Client: A tryptophan on a helix stands out in this site. The target is a DUF2188 domain-containing protein from Actinomycetes, and the binder is a nanobody.

Target sequence: MAWSWRYEGVDGQPVDGPAETFSSQADAESWIGQAWRELGAGGVAQVTLVEDDRVDYTMSLLPAE

Starting nanobody: QVQLVESGGGLVQAGGSLRLSCAASGFIDWIFLMGWYRQAPGKQRELVAAIFGGGFIAYADFVKGRFTISRGNAKNTVYLQMNSLSVEDTAVYYCATLILDHRRKTAYWYWGQGTQVTVSS

Structure prediction before any mutation:
């Protein structure tokens, strides 16, 4: 099926973000690097990579804490 | 465990240049981001430049074309060429990386110990 990102704010609540889907994990990972600064500017603190509904991994966009 | 080793800092006159290096070692699954942050006394740590796993490069606005981040032949090494340095660039410069750990299903930030850059007038 498809790969996508879920977005969360600093409080851990869902945040709206681009509804992109990808045919591979590599494409999703390339895209998130390009979107990184805009996501952070829009209030996204954490992103989760999913395939269909399975969580692959989560990462924080905030480097310090 | 991942270690980052920075080098290349030092004292330089305004208008001068320095080149910083950072090498990552240890068990490295996948590097999502590798780059440089800086912190001057009494200021918050701020992004200088980063290379993302897909090749995209980001610079802070204050860089204004003076610095160039690049990847070494080995993927675990980055350089920061700093030109036209001014007193405002004086800070500790930290190498930073965000590395995925597939087993834990998360990515972790790693930091070097920092290298001092001091620009004198």
């Amino acid at each position: 099926m498809a790969w996508s990102w879920r977005y969360e704010g600093v409080d851990g609540q869902p945040v709206d973000g681009p509804a992109e889907t990808f045919s591979s994990q590599a494409d999703a990972e390339s895209w998130i690097g390009q979107a990184w600064r805009e996501l952070g500017a829009g209030g996204v603190a954490q992103v989760t990579l999913v395939e269909d509904d399975r969580v692959d991994y989560t990462m924080s966009l905030l480097p310090a804490e | 465990q991942v270690q980052l080793v920075e080098s290349g800092g030092g004292l330089v006159q305004a208008g001068g240049s320095l080149r910083l290096s950072c090498a990552a070692s240890g068990f490295i699954d996948w590097i999502f981001l590798m780059g440089w942050y800086r912190q001057a006394p009494g200021k918050q740590r701020e992004l200088v430049a980063a290379i993302f796993g897909g090749g995209f490069i980001a610079y802070a606005d204050f860089v204004k074309g003076r610095f160039t981040i690049s990847r070494g032949n080995a993927k675990n090494t980055v350089y920061l060429q700093m030109n036209s340095l001014s007193v405002e660039d004086t800070a500790v410069y930290y190498c930073a990386t965000l590395i995925l750990d597939h087993r834990r299903k998360t990515a972790y930030w790693y930091w070097g110990q920092g290298t001092q850059v001091t620009v004198s007038s």

How do they meet?

Consultant: All structures and binding outcomes here are computed, not measured. With each chain numbered sequentially, that tryptophan is target W36, and binder L33, F52, L98 and W109 gather around it. The binder's CDR1 and CDR2 loops cover the helix, while CDR3 pairs with a target strand through backbone hydrogen bonds at T58. Each trial makes one replacement in the template, meaning the best design so far.

Client: Give a verdict on G53Y: tighter, looser or the same?

Consultant: Tighter, by prediction. This CDR2 glycine has no steady contact, whereas tyrosine lies against E29 on the target helix, probably adding useful contact surface. G53Y enters the template.

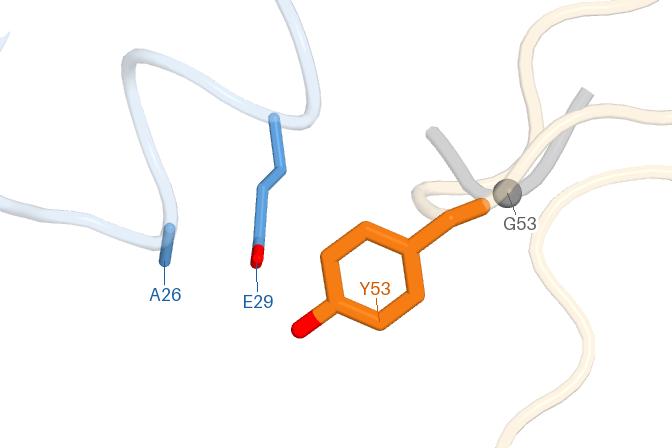
G53Y near target A26 and E29, with the old residue gray, the new one orange and target residues blue. Throughout, dashed lines are the polar contacts of just the one model drawn; some don't hold up in repeat predictions, and the text doesn't count them.

Client: Does F52M make the nanobody bind better?

Consultant: No, predicted binding stays about the same. Methionine covers target G33 and W36 from CDR2, as phenylalanine does. Binder F32 shifts from target W36 to G33, and binder L98 loses target W36 and M59. An aromatic ring seems dispensable here, but the template keeps F52.

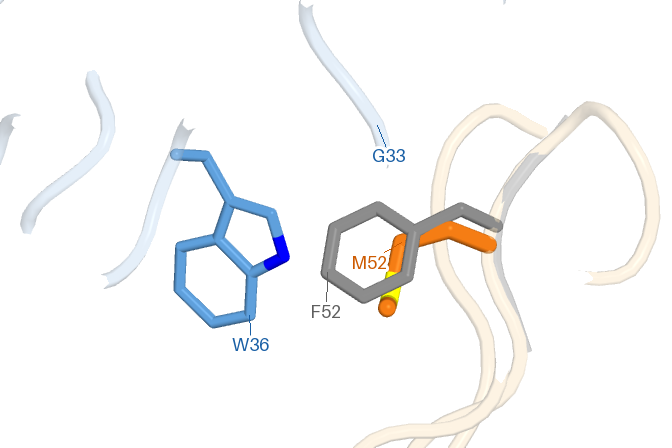
F52M beside target G33 and W36.

Client: Does the L98D variant bind more tightly than the template?

Consultant: No, binding is predicted to be far weaker. This CDR3 leucine rests against target W36 and M59. The aspartate variant has no reliable bound structure, so I can only infer that a charge is costly among those nonpolar side chains. L98 stays.

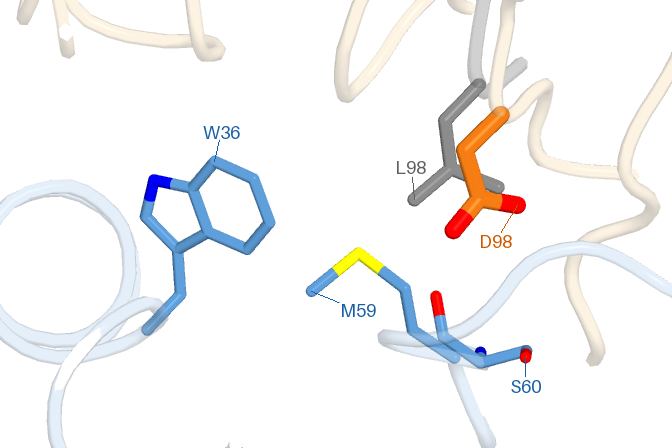
L98D with target W36, M59 and S60.

Client: Where does L33I stand relative to the template?

Consultant: Far behind in predicted binding. Leucine in CDR1 meets target W36, and with isoleucine the nanobody cannot be placed with confidence. Both are hydrophobic and equal in size, so shape may be the issue: isoleucine branches closer to the backbone. L33 stays.

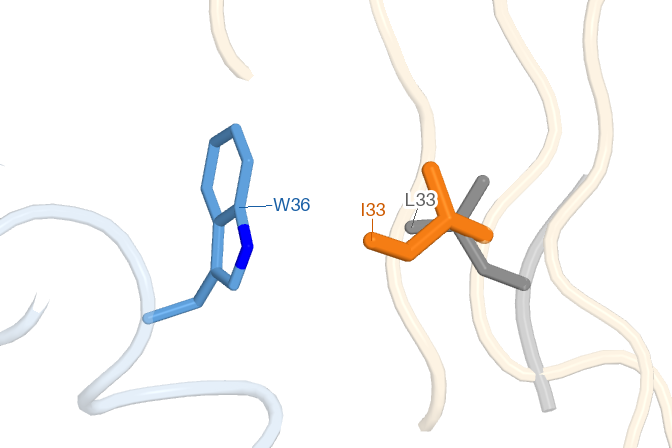
L33I with target W36.

Client: Is L100P a neutral change for binding?

Consultant: No, it is predicted to help. Proline keeps leucine's contact with target Y57. Binder H102 gains a hydrogen bond to target D56 and binder F32 reaches target G33, while binder K105 leaves target Y57. Proline may hold CDR3 in a shape that suits the strand. L100P is carried forward.

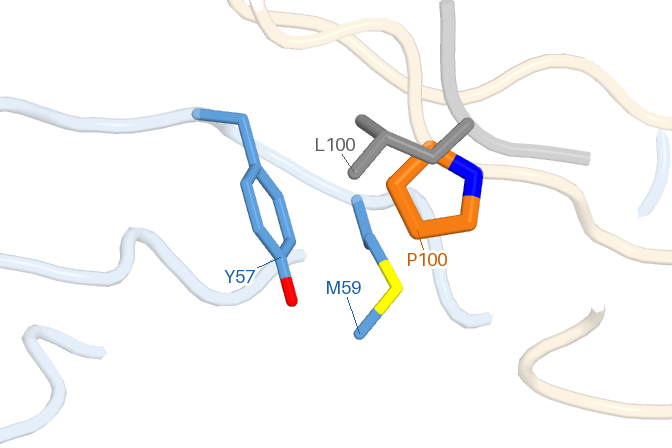
L100P near target Y57 and M59.

Client: Predict which way F56G shifts affinity.

Consultant: Downward; affinity is expected to drop. The CDR2 phenylalanine covers target G33 and Q34, which glycine hardly reaches, and binder W109 also loses target W36. A glycine in the target helix leaves a flat patch that plausibly suits a ring. F56 stays.

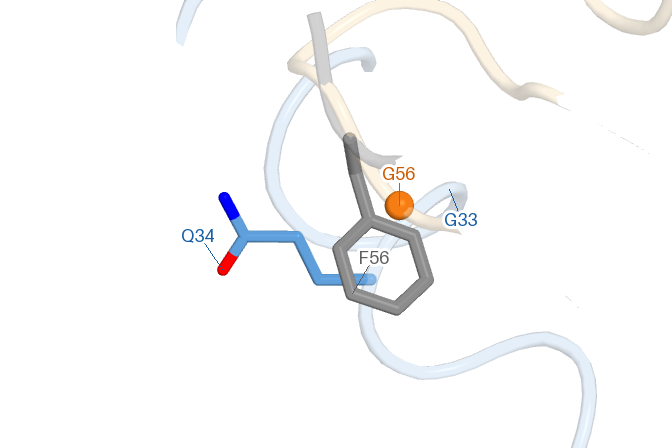
F56G beside target G33 and Q34.

Client: Is binding tighter, looser or the same with W30K?

Consultant: The same, as modelled. Lysine in CDR1 lies against target E29, as tryptophan does, and adds a salt bridge to it. The charge pairing may only offset the loss of the broad ring. The template keeps W30.

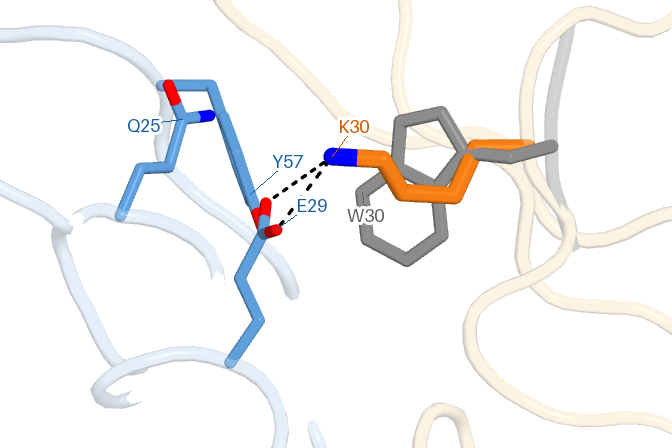
W30K with target Q25, E29 and Y57.

Client: Does F56L improve binding?

Consultant: No, it is predicted to bind far worse. Leucine retains target Q34 but loses G33, suggesting that a branched hydrophobic group cannot stand in for a flat ring. The contacts don't explain why the penalty exceeds glycine's. F56 stays.

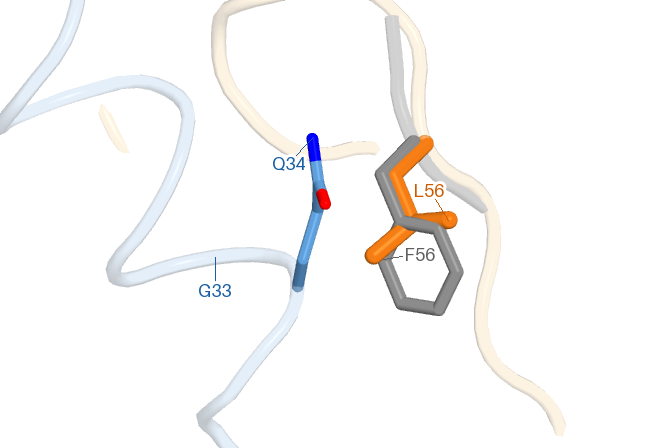
F56L beside target G33 and Q34.

Client: Does the F52T variant hold the target more tightly than the template does?

Consultant: Yes, far more tightly in the prediction. Threonine keeps contact with target G33 and W36 and adds a hydrogen bond to the G33 backbone, which neither a phenylalanine nor a methionine side chain can donate. Binder framework residue L47 now meets target W36, and binder W109 meets target L61. In exchange, binder F32 and L98 lose target W36, and binder Y59 loses a backbone hydrogen bond to target R37. The new bond and a closer fit around the smaller residue may both contribute. F52T joins the template.

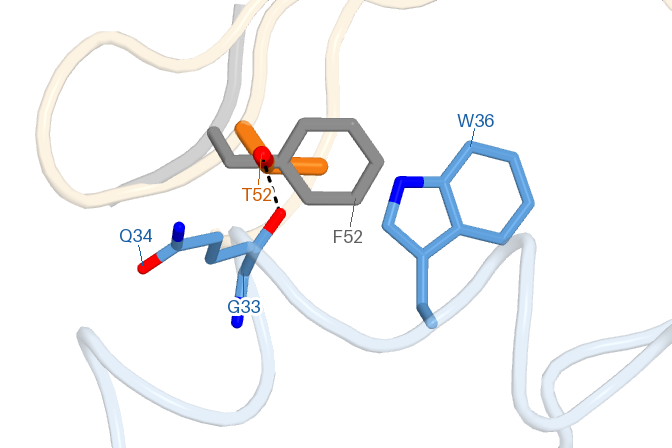
F52T with target G33, Q34 and W36.

Client: Where does A50Y stand against the template?

Consultant: Far behind in computed binding. This CDR2 alanine only grazes target W36. Tyrosine makes fuller contact, but binder T52 loses its contact with that tryptophan, and binder L47 loses target W36 and R37. The large ring seems to crowd out its neighbours. A50 stays.

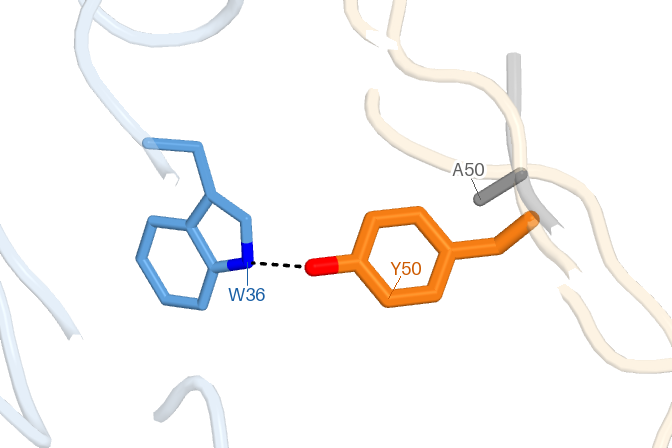
A50Y beside target W36.

Client: Is T106I neutral as far as binding goes?

Consultant: Yes, it is predicted to be neutral. Either CDR3 residue only brushes target Y57 and T58, so its polarity probably matters little. Elsewhere, binder Y53 gains target A26 and binder W109 loses target L61. The template keeps T106.

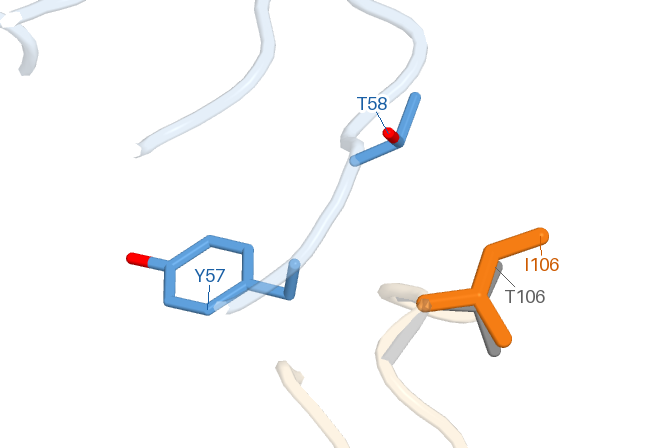
T106I near target Y57 and T58.

Client: In which direction does H102P move affinity?

Consultant: Neither; predicted affinity is about unchanged. Proline preserves this CDR3 position's contact with target Y57 but gives up the hydrogen bond to target D56, which also loses contact with binder K105. That bond may be worth little, or proline's rigidity may compensate. H102 stays.

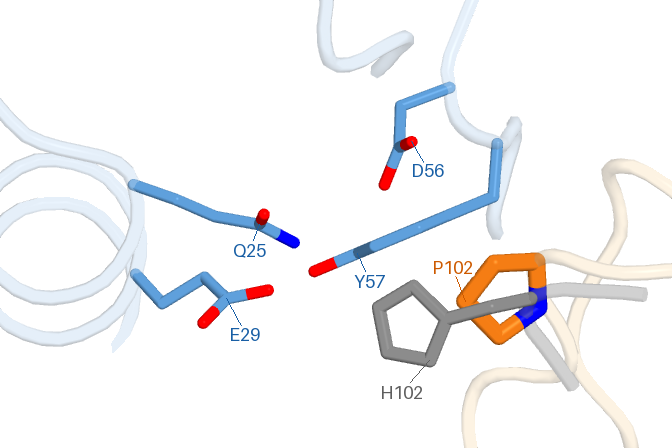
H102P with target Q25, E29, D56 and Y57.

Client: What is the verdict on A107E?

Consultant: Far looser, by prediction. This CDR3 alanine touches target M59 and forms a backbone hydrogen bond with target T58. Glutamate still reaches the methionine, but the bond is gone. A long, charged side chain probably disturbs the close pairing of the backbones. A107 stays.

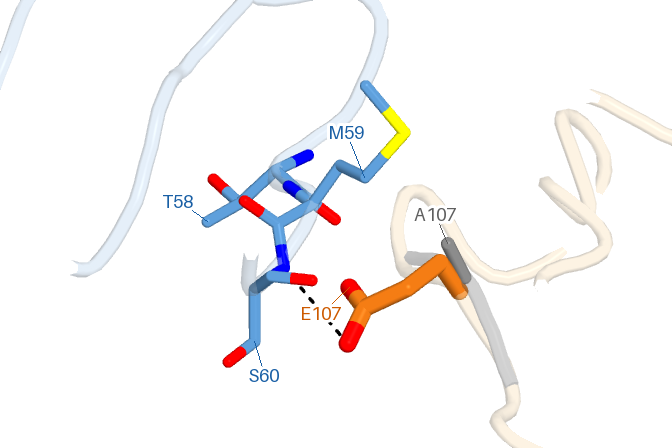
A107E beside target T58, M59 and S60.

Client: Does Y53L make it bind better?

Consultant: No, modelled binding is worse. In this template, tyrosine spans target E29 and S30, while leucine reaches only E29. Binder H102 also loses target Y57. As the comparison with glycine suggests, covering more of the helix here seems to help. Y53 stays.

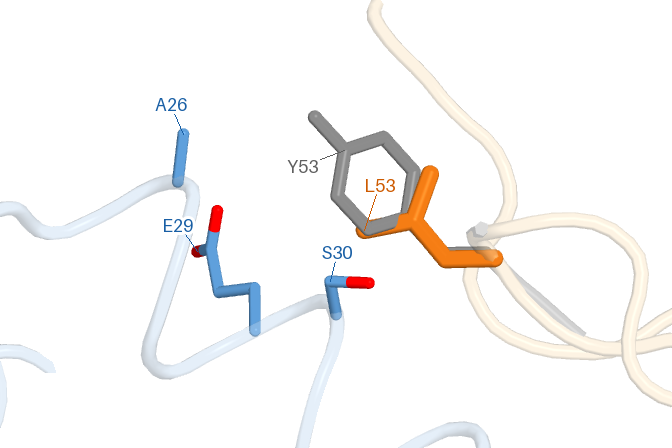
Y53L near target A26, E29 and S30.

Client: Does the F56Y variant bind more tightly than the template?

Consultant: No, predicted binding is essentially unchanged. Tyrosine lays the same kind of ring over target G33 and Q34, and its hydroxyl apparently adds little. The template keeps F56.

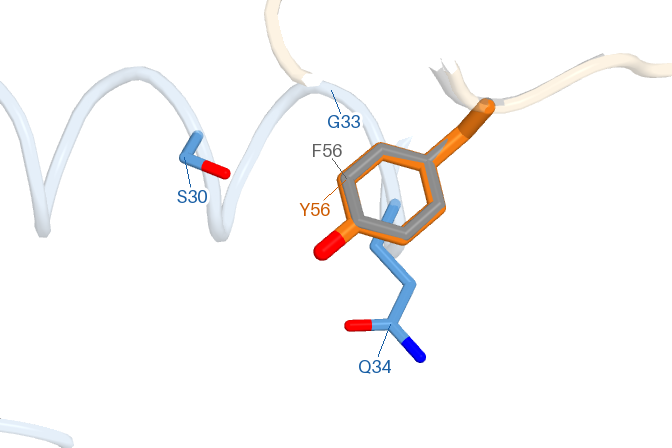
F56Y with target S30, G33 and Q34.

Client: Where does F56Q place relative to the template?

Consultant: Behind it in predicted binding. Glutamine still touches target G33 and Q34, so the contacts alone don't explain the drop. Taken with glycine, leucine and tyrosine, it points to a preference for an aromatic face on this patch. F56 stays.

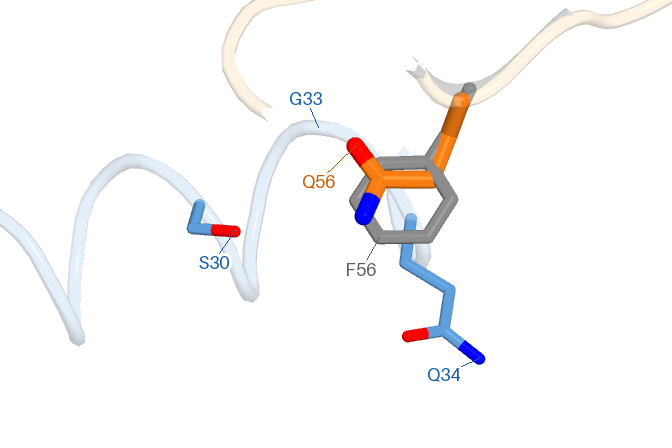
F56Q with target S30, G33 and Q34.

Client: Is W109Y a neutral replacement?

Consultant: No, it is predicted to weaken binding. Both residues hydrogen-bond from CDR3 to the backbone of target S60 and lie against target L62 and P63. Tyrosine trades contact with target L61 for contact with S60, and its smaller ring may fill the space along this loop less well. W109 stays.

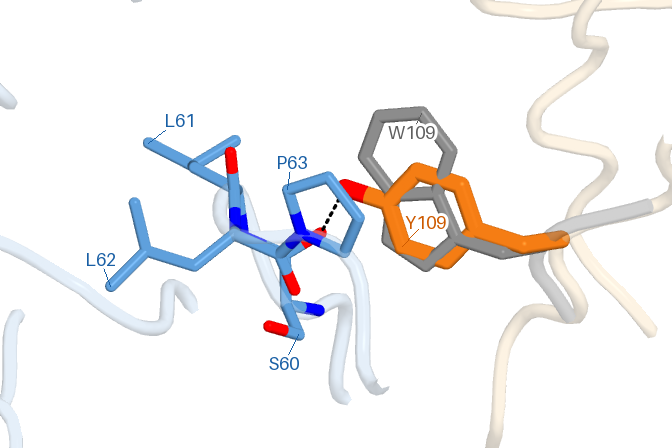
W109Y beside target S60, L61, L62 and P63.

Client: Predict the direction in which P100D shifts affinity.

Consultant: Downward; affinity is expected to fall sharply. Proline rests on target Y57, while the aspartate variant gives no dependable complex to inspect. Since leucine also makes that contact, the position probably needs a nonpolar surface. P100 stays.

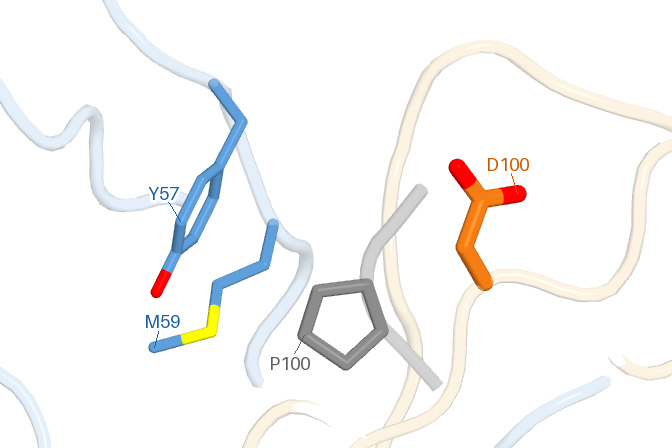
P100D with target Y57 and M59.

Client: Which design comes out best overall?

Consultant: The one carrying F52T, G53Y and L100P. It is predicted to bind far better than the start, and its interface is modelled with confidence.

Its sequence: QVQLVESGGGLVQAGGSLRLSCAASGFIDWIFLMGWYRQAPGKQRELVAAITYGGFIAYADFVKGRFTISRGNAKNTVYLQMNSLSVEDTAVYYCATLIPDHRRKTAYWYWGQGTQVTVSS

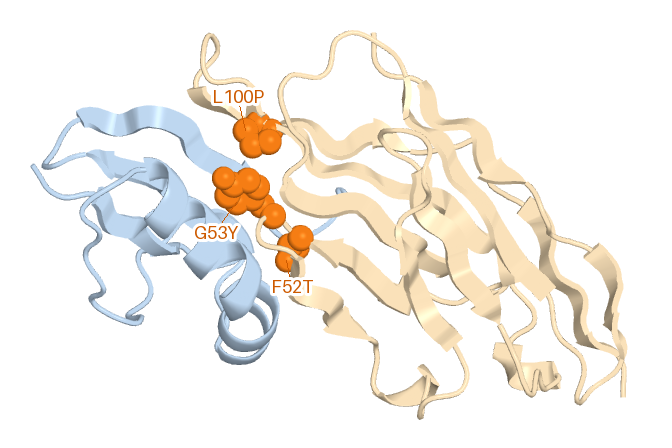
The whole final complex, with the target pale blue, the binder pale orange and the side chains that differ from the start as orange spheres.

Client: What does this target want from a binder?

Consultant: Along the target helix, the predictions favor a small hydrogen-bond donor at binder position 52, where threonine reaches the backbone of target G33, together with aromatic rings at binder 53 and 56. Near target W36 and M59, they favor leucines at binder 33 and 98 and a small residue at binder 50.

Along the target strand and the loop beyond it, they favor proline at binder 100 against target Y57, alanine at binder 107 with its backbone paired to target T58, and tryptophan at binder 109 against target L61 through P63. Binder positions 30, 102 and 106 each tolerate the one alternative tried.

The predictions argue against acidic residues at binder 98, 100 and 107, bulk at 50, isoleucine at 33, a smaller ring at 109, and giving up the ring at 53 or 56.